# Designing a nanobody against an archaeal lipoate--protein ligase

The target is lipoate--protein ligase from a Thermoprotei archaeon, possibly a single domain of it.

Target sequence: MVERMEIVKRIPGGKTLKVEVELEKGIIKKVVFSGDFFAYPPEVFEELEESLRYTRIEEIEEKIRKYHGKIALLGLSLEDIISTLKELLELS

Starting nanobody, numbered sequentially along the chain: QVQLQESGGGLVQPGGSLRLSCAASGLISDDYTMGWFRQAPGKEREFVAMINLFIGRTDYADSVKGRFTISRDNGKNTVYLQMDSLKPEDTAVYYCAAFRDADVISNNPNRYDSWGQGTQVTVSS

Predicted structure:
Amino acid sequence: MVERMEIVKRIPGGKTLKVEVELEKGIIKKVVFSGDFFAYPPEVFEELEESLRYTRIEEIEEKIRKYHGKIALLGLSLEDIISTLKELLELS
Amino acid sequence: QVQLQESGGGLVQPGGSLRLSCAASGLISDDYTMGWFRQAPGKEREFVAMINLFIGRTDYADSVKGRFTISRDNGKNTVYLQMDSLKPEDTAVYYCAAFRDADVISNNPNRYDSWGQGTQVTVSS
């Protein structure tokens, strides 16, 4: 059974982050980040999203942190992305 | 703690309609996702529809899209499931469920910590 879940979070400062996750037995099948923020370079942000496929939920924070300093984000931070995913996935 | 009471189940012919109601008590605010799940004899409980009361976001199982509509009563703690074009395969016990979160929707029944007693829907000639 594929679990589908979604969170829409208003970040302090007025930007919106939407995270959609498809999950099966603790393994991410798909993650999509969207909203009214900018990520540069866009191909590196897409690489981040793709890197999370087939990842155990316990490992997602570590994988995302590998992109620290590699993506310029406007309107939110990499920490905002991590904390929003943790809330959605009920991780501490 | 949220307490949930379903009503509106019954016997209906194929192609007919029913409207289920879920009265909720103990909601502190609109910080809840409410959903409908169903279970047919010998089958696993399956997701039908959900609504996040704060942001108004809805979602449906593919099997009911275009036939079922989830909605809420303005100013009241009642959620509805309008079921149109009913088929025999819609026969099940329908459960209302909820969990507190202003931002999240989920089709996973384990996310829901409050459940009603269920109401039977039978679609048969």

All structures and binding effects here are computed estimates that only experiments could confirm.

1. The first variant carries the mutations Arg57Tyr and Asn107Ala and scores far below the starting design, which remains the baseline. In CDR2, Arg57 forms a salt bridge with target Glu6, which neutral tyrosine cannot replace. In CDR3, Asn107 packs against target Arg4 and hydrogen-bonds to its backbone through both main chain and side chain. Alanine has no polar side chain to offer. The variant has no reliable pose, and either loss could be responsible.

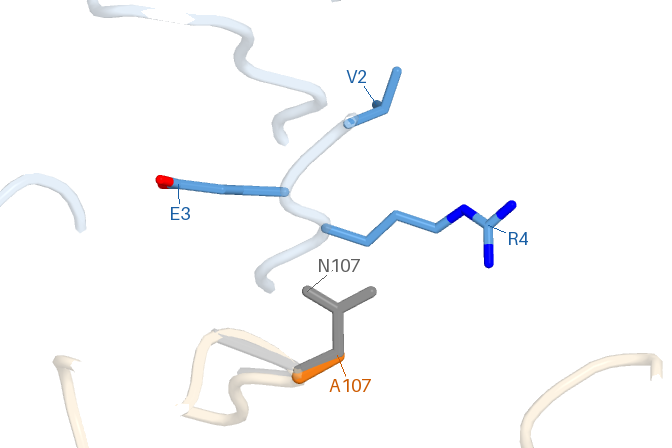
Asn107Ala, overlaid on the baseline pose near target Val2, Glu3 and Arg4, with the old side chain gray, the new one orange and target residues blue. In every panel, a dashed line is a polar contact in that particular model; the text follows the consensus of the predictions, so the two can differ.

2. Asp103Tyr with Val104Ile, both in CDR3, outperforms the baseline in silico. Asp103 forms a salt bridge with target Lys9 but sits near the like-charged target Glu87. Tyrosine gives up both interactions and packs on Lys9, retaining the contact with target Ile7 and the backbone hydrogen bond to target Val8. Ile104 adds Glu87 to the target residues that valine touches, Ile7 and Leu88, and binder Tyr60 gains a backbone hydrogen bond to target Arg4. Less repulsion and fuller packing may both help. This pair becomes the baseline.

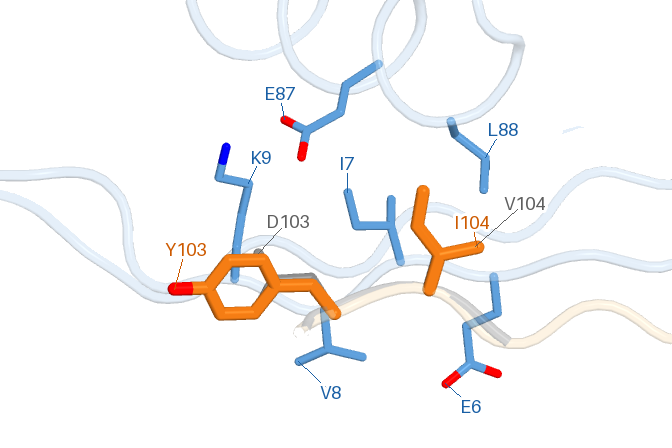
Asp103Tyr and Val104Ile beside target Ile7, Val8, Lys9, Glu87 and Leu88.

3. With Ser106Lys, the nanobody is expected to be a much weaker binder. Ser106, in CDR3, only grazes target Arg4 and Met5, and the variant cannot be placed with confidence. So light a contact might suggest spare room, but a long side chain may disturb the way the loop lies along the target strand.

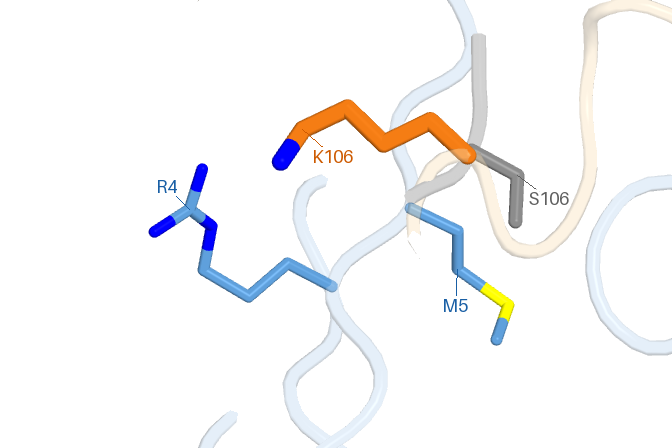
Ser106Lys, overlaid on the baseline pose near target Arg4 and Met5.

4. Combining Ser106Asp and Arg111Pro gives a variant that scores far below the baseline. Arg111, in CDR3, packs on target Glu90, forms a salt bridge with it and hydrogen-bonds to the backbone of target Leu88. Proline can supply neither polar interaction and also constrains the loop, while aspartate puts a charge at position 106. No dependable pose emerges, and the two effects cannot be separated.

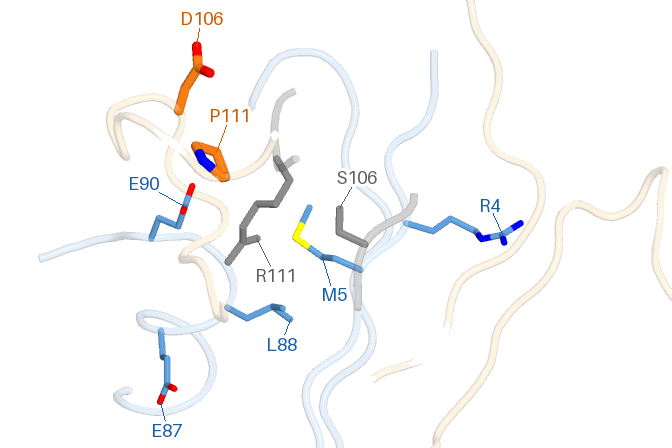
Arg111Pro and Ser106Asp, overlaid on the baseline pose near target Arg4, Met5, Glu87, Leu88 and Glu90.

5. Arg57Gln plus Arg111Phe underperforms badly in silico. Each arginine pairs with a target glutamate, Arg57 with Glu6 and Arg111 with Glu90. Glutamine stays polar and phenylalanine stays bulky, but neither is charged. Removing both salt bridges at once plausibly explains why the model finds no convincing binding mode.

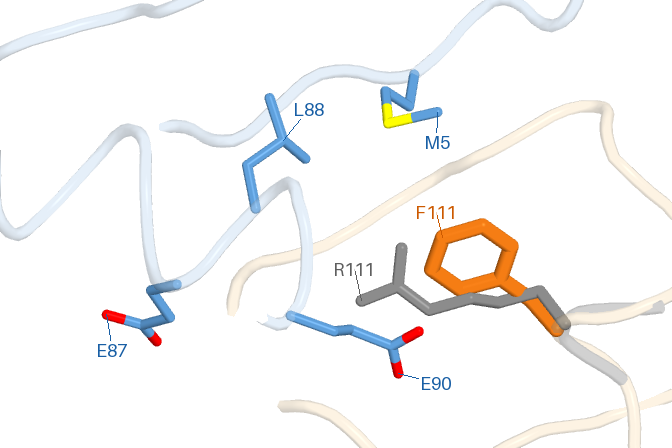
Arg111Phe, overlaid on the baseline pose near target Met5, Glu87, Leu88 and Glu90.

6. The single mutation Ile105His is expected to make a far weaker binder. Ile105, in CDR3, packs against target Glu6 and shares a backbone hydrogen bond with it. Histidine could in principle keep that bond, yet the variant's position on the target is uncertain. A flat, polar ring may be a poor substitute for an aliphatic side chain here.

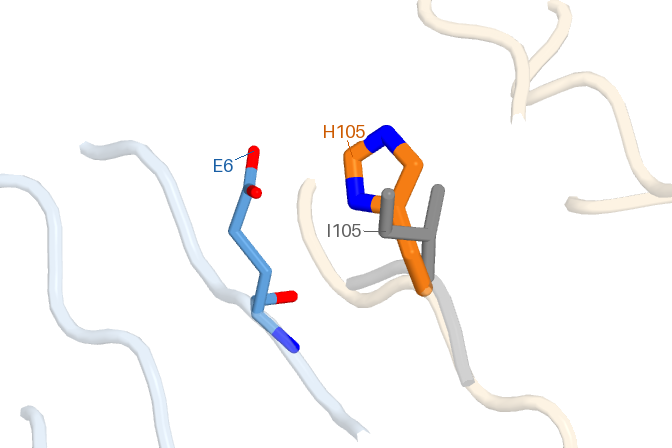
Ile105His next to target Glu6.

7. Tyr103Arg together with Ile105Leu scores above the baseline. Arg103 keeps the packing on target Ile7 and the backbone bond to target Val8, and trades packing on target Lys9 for a salt bridge with target Glu87. Leu105 engages target Glu6 as isoleucine does. Elsewhere, binder Asp101 no longer lies close to the like-charged Glu87, while binder Ile104 loses its packing on target Glu87 and Leu88. The better charge match is a likely contributor, although leucine may share the credit. Both mutations are carried forward.

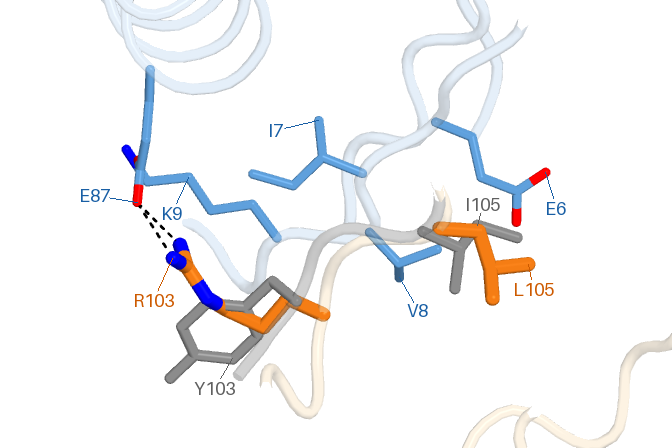
Tyr103Arg and Ile105Leu along target Glu6, Ile7, Val8, Lys9 and Glu87.

8. A variant with Arg103Tyr and Ser106Lys falls far below the new baseline in silico. The return to tyrosine removes the salt bridge with target Glu87, and lysine replaces the small serine beside target Arg4 and Met5. There is no trustworthy pose. Since Ser106Lys alone is enough to cause this in variant 3, the result says little about tyrosine.

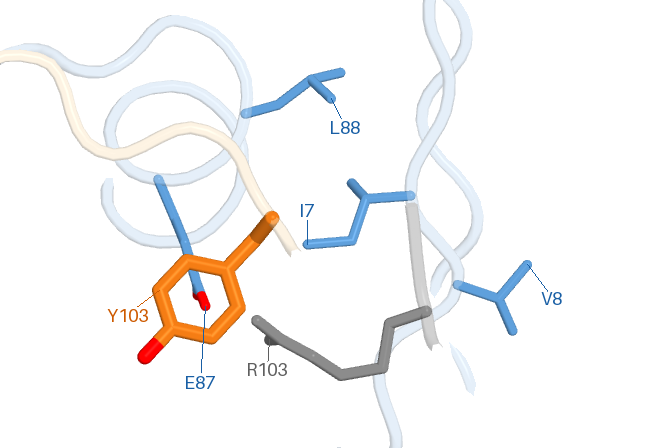
Arg103Tyr, overlaid on the baseline pose near target Ile7, Val8, Glu87 and Leu88.

9. Ser106Lys by itself, now with Arg103 present, scores far below the baseline. This time a pose is available: lysine packs on target Met5, hydrogen-bonds to the backbone of target Leu88 and forms a salt bridge with target Glu90. Binder Ile104 regains Leu88, but binder Arg111 loses its bond to that residue's backbone, and binder Arg103 approaches the like-charged target Lys9. Lysine may be competing for partners that Arg111 already serves. New contacts do not guarantee a better design.

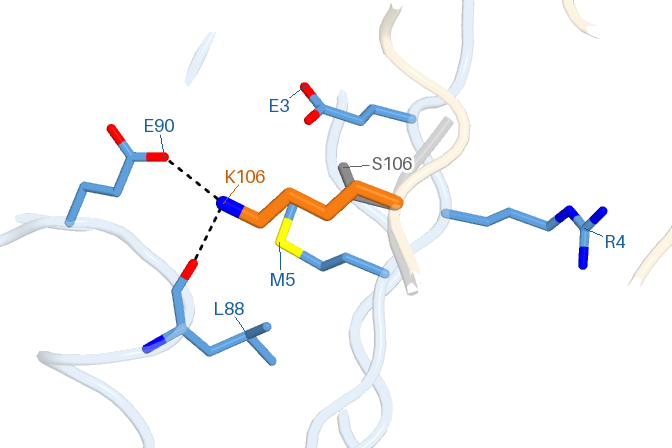
Ser106Lys among target Glu3, Arg4, Met5, Leu88 and Glu90.

10. Pairing Asp59Ser with Ser106Met yields what is expected to be a weaker binder. Asp59, in CDR2, forms a salt bridge with target Arg4, whereas serine makes no lasting contact. Met106 packs on target Met5, binder Ile104 touches target Leu88, and binder Arg103 moves near target Lys9. The added hydrophobic contact may not repay the lost salt bridge, or the larger residue at 106 may itself be a burden.

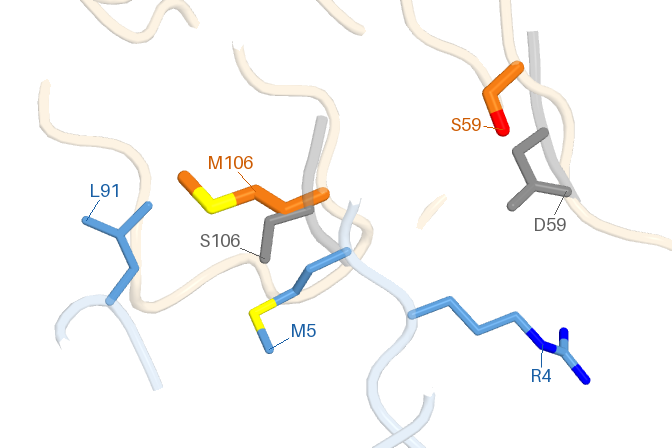
Ser106Met and Asp59Ser with target Arg4, Met5 and Leu91.

11. Ile104Phe and Leu105Gly together underperform by a wide margin in silico. In the baseline, these neighbors pack on target Ile7 and Glu6, respectively. Phenylalanine demands more space, while glycine removes a side chain and loosens a backbone that hydrogen-bonds to the target. Either could account for the lack of a well-defined pose.

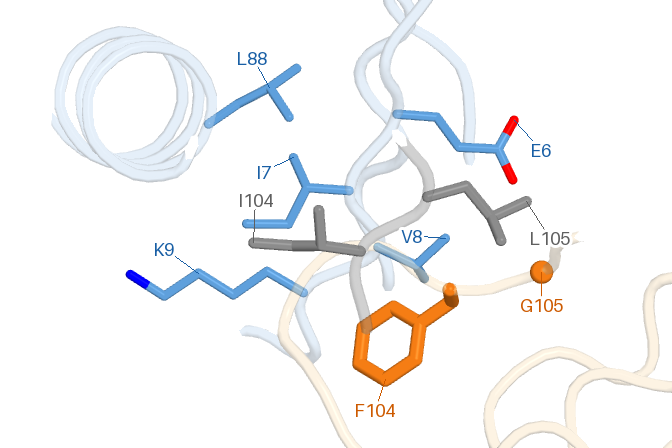
Ile104Phe and Leu105Gly beside target Glu6, Ile7, Val8, Lys9 and Leu88.

12. Ser29Asp, in CDR1, scores below the baseline. Neither serine nor aspartate makes a persistent contact with the target, so the interface contacts do not explain the drop.

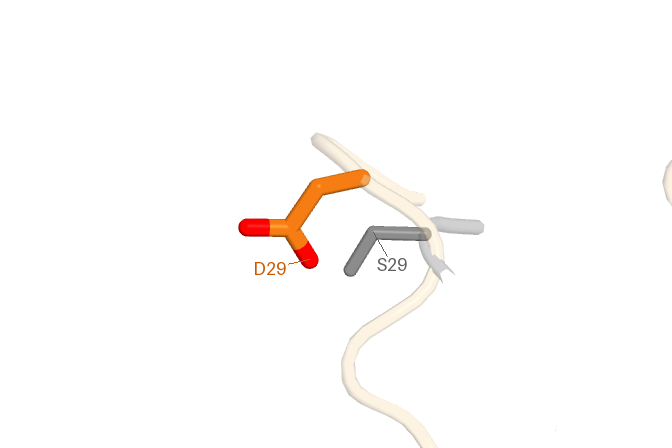
Ser29Asp, with the baseline binder overlaid on the variant's pose and no target residue close enough to draw.

13. Leu105Tyr is expected to be a much weaker binder. Like leucine, tyrosine packs on target Glu6 and keeps the backbone hydrogen bond, so the contacts alone give no reason for the decline. Taken with the histidine in variant 6, the result suggests that this position suits a branched aliphatic side chain better than a ring.

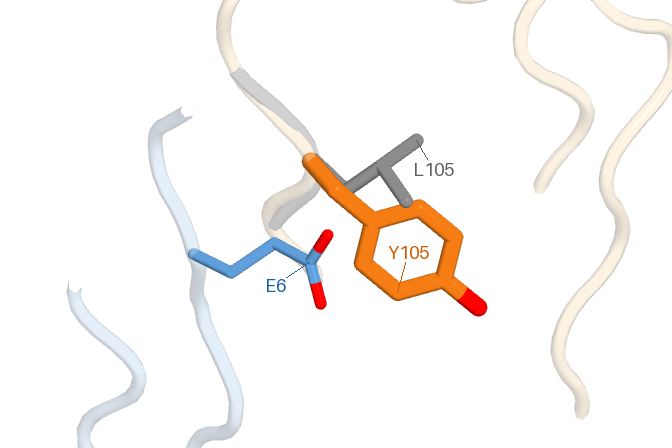
Leu105Tyr next to target Glu6.

14. With Arg103Ile, the design scores far below the baseline and has no reliable pose. Isoleucine might still pack on target Ile7, but it cannot form the salt bridge with target Glu87. Charge is probably only part of the explanation, because aspartate and tyrosine both support a pose in earlier baselines. Branching close to the backbone may also fit poorly here.

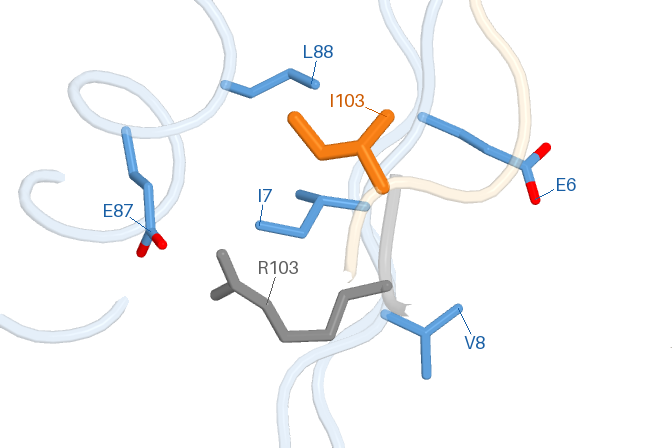
Arg103Ile, overlaid on the baseline pose near target Glu6, Ile7, Val8, Glu87 and Leu88.

15. The combination of Arg57Thr and Asn108Leu strongly underperforms in silico. Threonine cannot reproduce the salt bridge with target Glu6. Asn108, in CDR3, packs on target Glu3 and hydrogen-bonds to it, and leucine offers similar bulk without the polar group. The pose is uncertain, as in both earlier variants lacking Arg57, although each of these includes a second mutation.

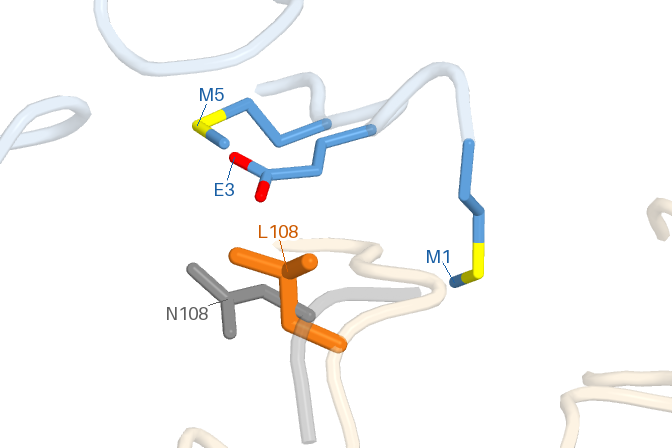
Asn108Leu near target Met1, Glu3 and Met5.

16. Ile104Val with Asn107Arg is expected to bind far more weakly, and the model cannot settle on a pose. Valine shortens the side chain against target Ile7, but the starting design accommodates it, so suspicion falls more on position 107. There, asparagine packs on target Glu3 and Arg4 and hydrogen-bonds to the Arg4 backbone. Arginine may be too long to reproduce this geometry, and it brings a positive charge near Arg4.

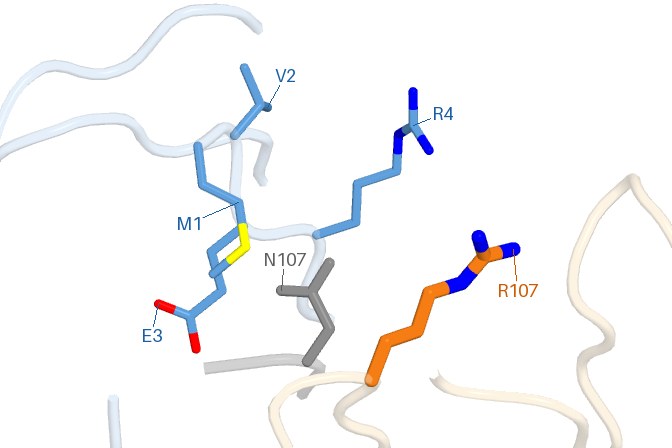
Asn107Arg near target Met1, Val2, Glu3 and Arg4.

17. Leu105Phe plus Arg111Ala scores far below the baseline. Phenylalanine retains the packing and backbone bond with target Glu6. Alanine gives up the salt bridge and packing with target Glu90 and the hydrogen bond to target Leu88, and instead touches target Leu91, as binder Ile104 now does. This seems a poor exchange, though the ring at 105 could also be costly.

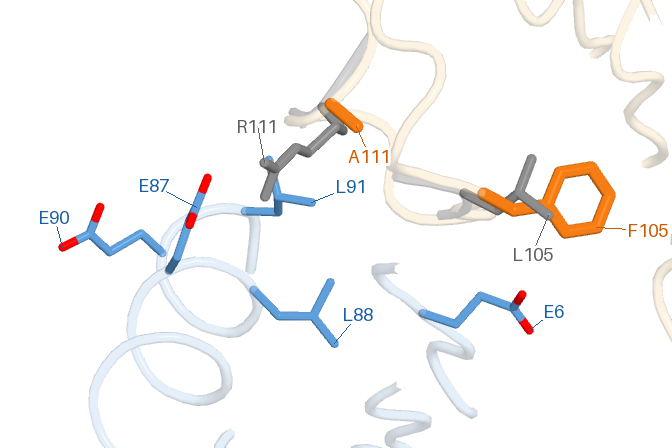
Leu105Phe and Arg111Ala with target Glu6, Glu87, Leu88, Glu90 and Leu91.

18. Asn108Gly outperforms the baseline in silico. Glycine only brushes target Glu3, losing asparagine's hydrogen bond and packing, and binder Asn107 also stops packing there. Meanwhile, binder Ile104 regains target Leu88. Binder Arg57 moves away from the like-charged target Lys18, but binder Asp101 and Arg103 approach like charges at target Glu87 and Lys9. These mixed changes offer no clear explanation. Glycine may let the loop adopt a more comfortable backbone shape. The mutation joins the baseline.

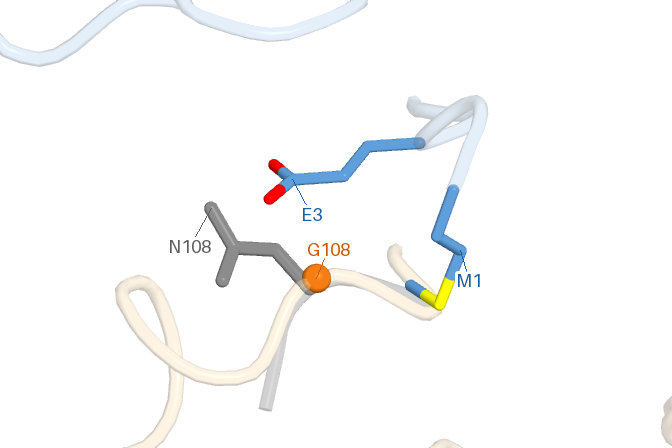
Asn108Gly near target Met1 and Glu3.

19. Added to the Gly108 baseline, Ser106Lys is expected to give a much weaker binder. Replacing the light touch of serine on target Arg4 and Met5 leaves no credible pose. Whatever flexibility glycine provides two residues away, it does not seem to make lysine acceptable.

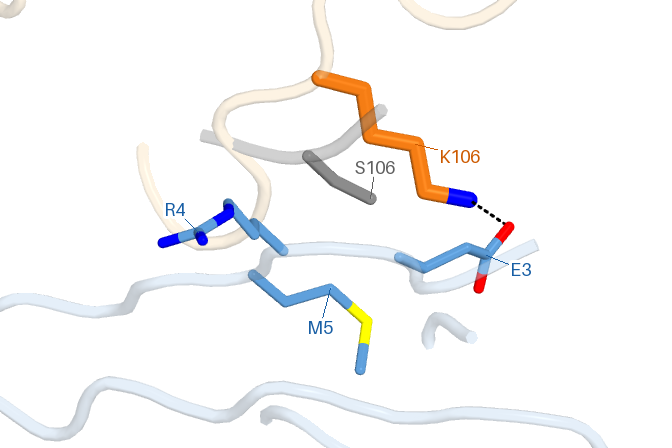
Ser106Lys near target Glu3, Arg4 and Met5.

The best design overall is variant 18, which carries Asp103Arg, Val104Ile, Ile105Leu and Asn108Gly. It scores far above the starting nanobody, and its interface is predicted with confidence.

Final sequence: QVQLQESGGGLVQPGGSLRLSCAASGLISDDYTMGWFRQAPGKEREFVAMINLFIGRTDYADSVKGRFTISRDNGKNTVYLQMDSLKPEDTAVYYCAAFRDARILSNGPNRYDSWGQGTQVTVSS

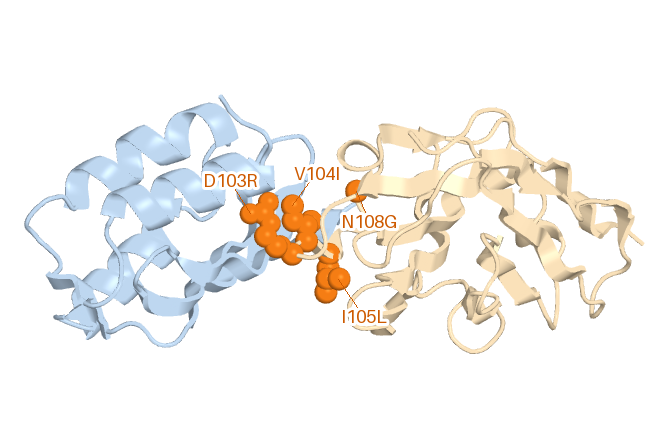
The whole final complex, with the target pale blue, the binder pale orange and the side chains that differ from the start as orange spheres.

The predictions favor a CDR3 that runs along the target's N-terminal strand, with backbone hydrogen bonds from binder positions 103, 105 and 107 to target Val8, Glu6 and Arg4. On this stretch, they favor arginine at 103 to reach target Glu87, isoleucine at 104 against target Ile7 and Leu88, and leucine or isoleucine at 105. A small serine suits 106, asparagine at 107 bonds to the target backbone, and glycine is preferred at 108. Binder Arg57 and Arg111 flank the stretch, pairing with target Glu6 and Glu90. These two and Asn107 appear worth keeping, although they are only ever changed alongside another residue.

The predictions disfavor rings at 105, isoleucine at 103, aspartate at 29 and, most consistently, lysine at 106. They also caution against giving up established salt bridges for extra packing, as in the variants that replace binder Asp59 or Arg111.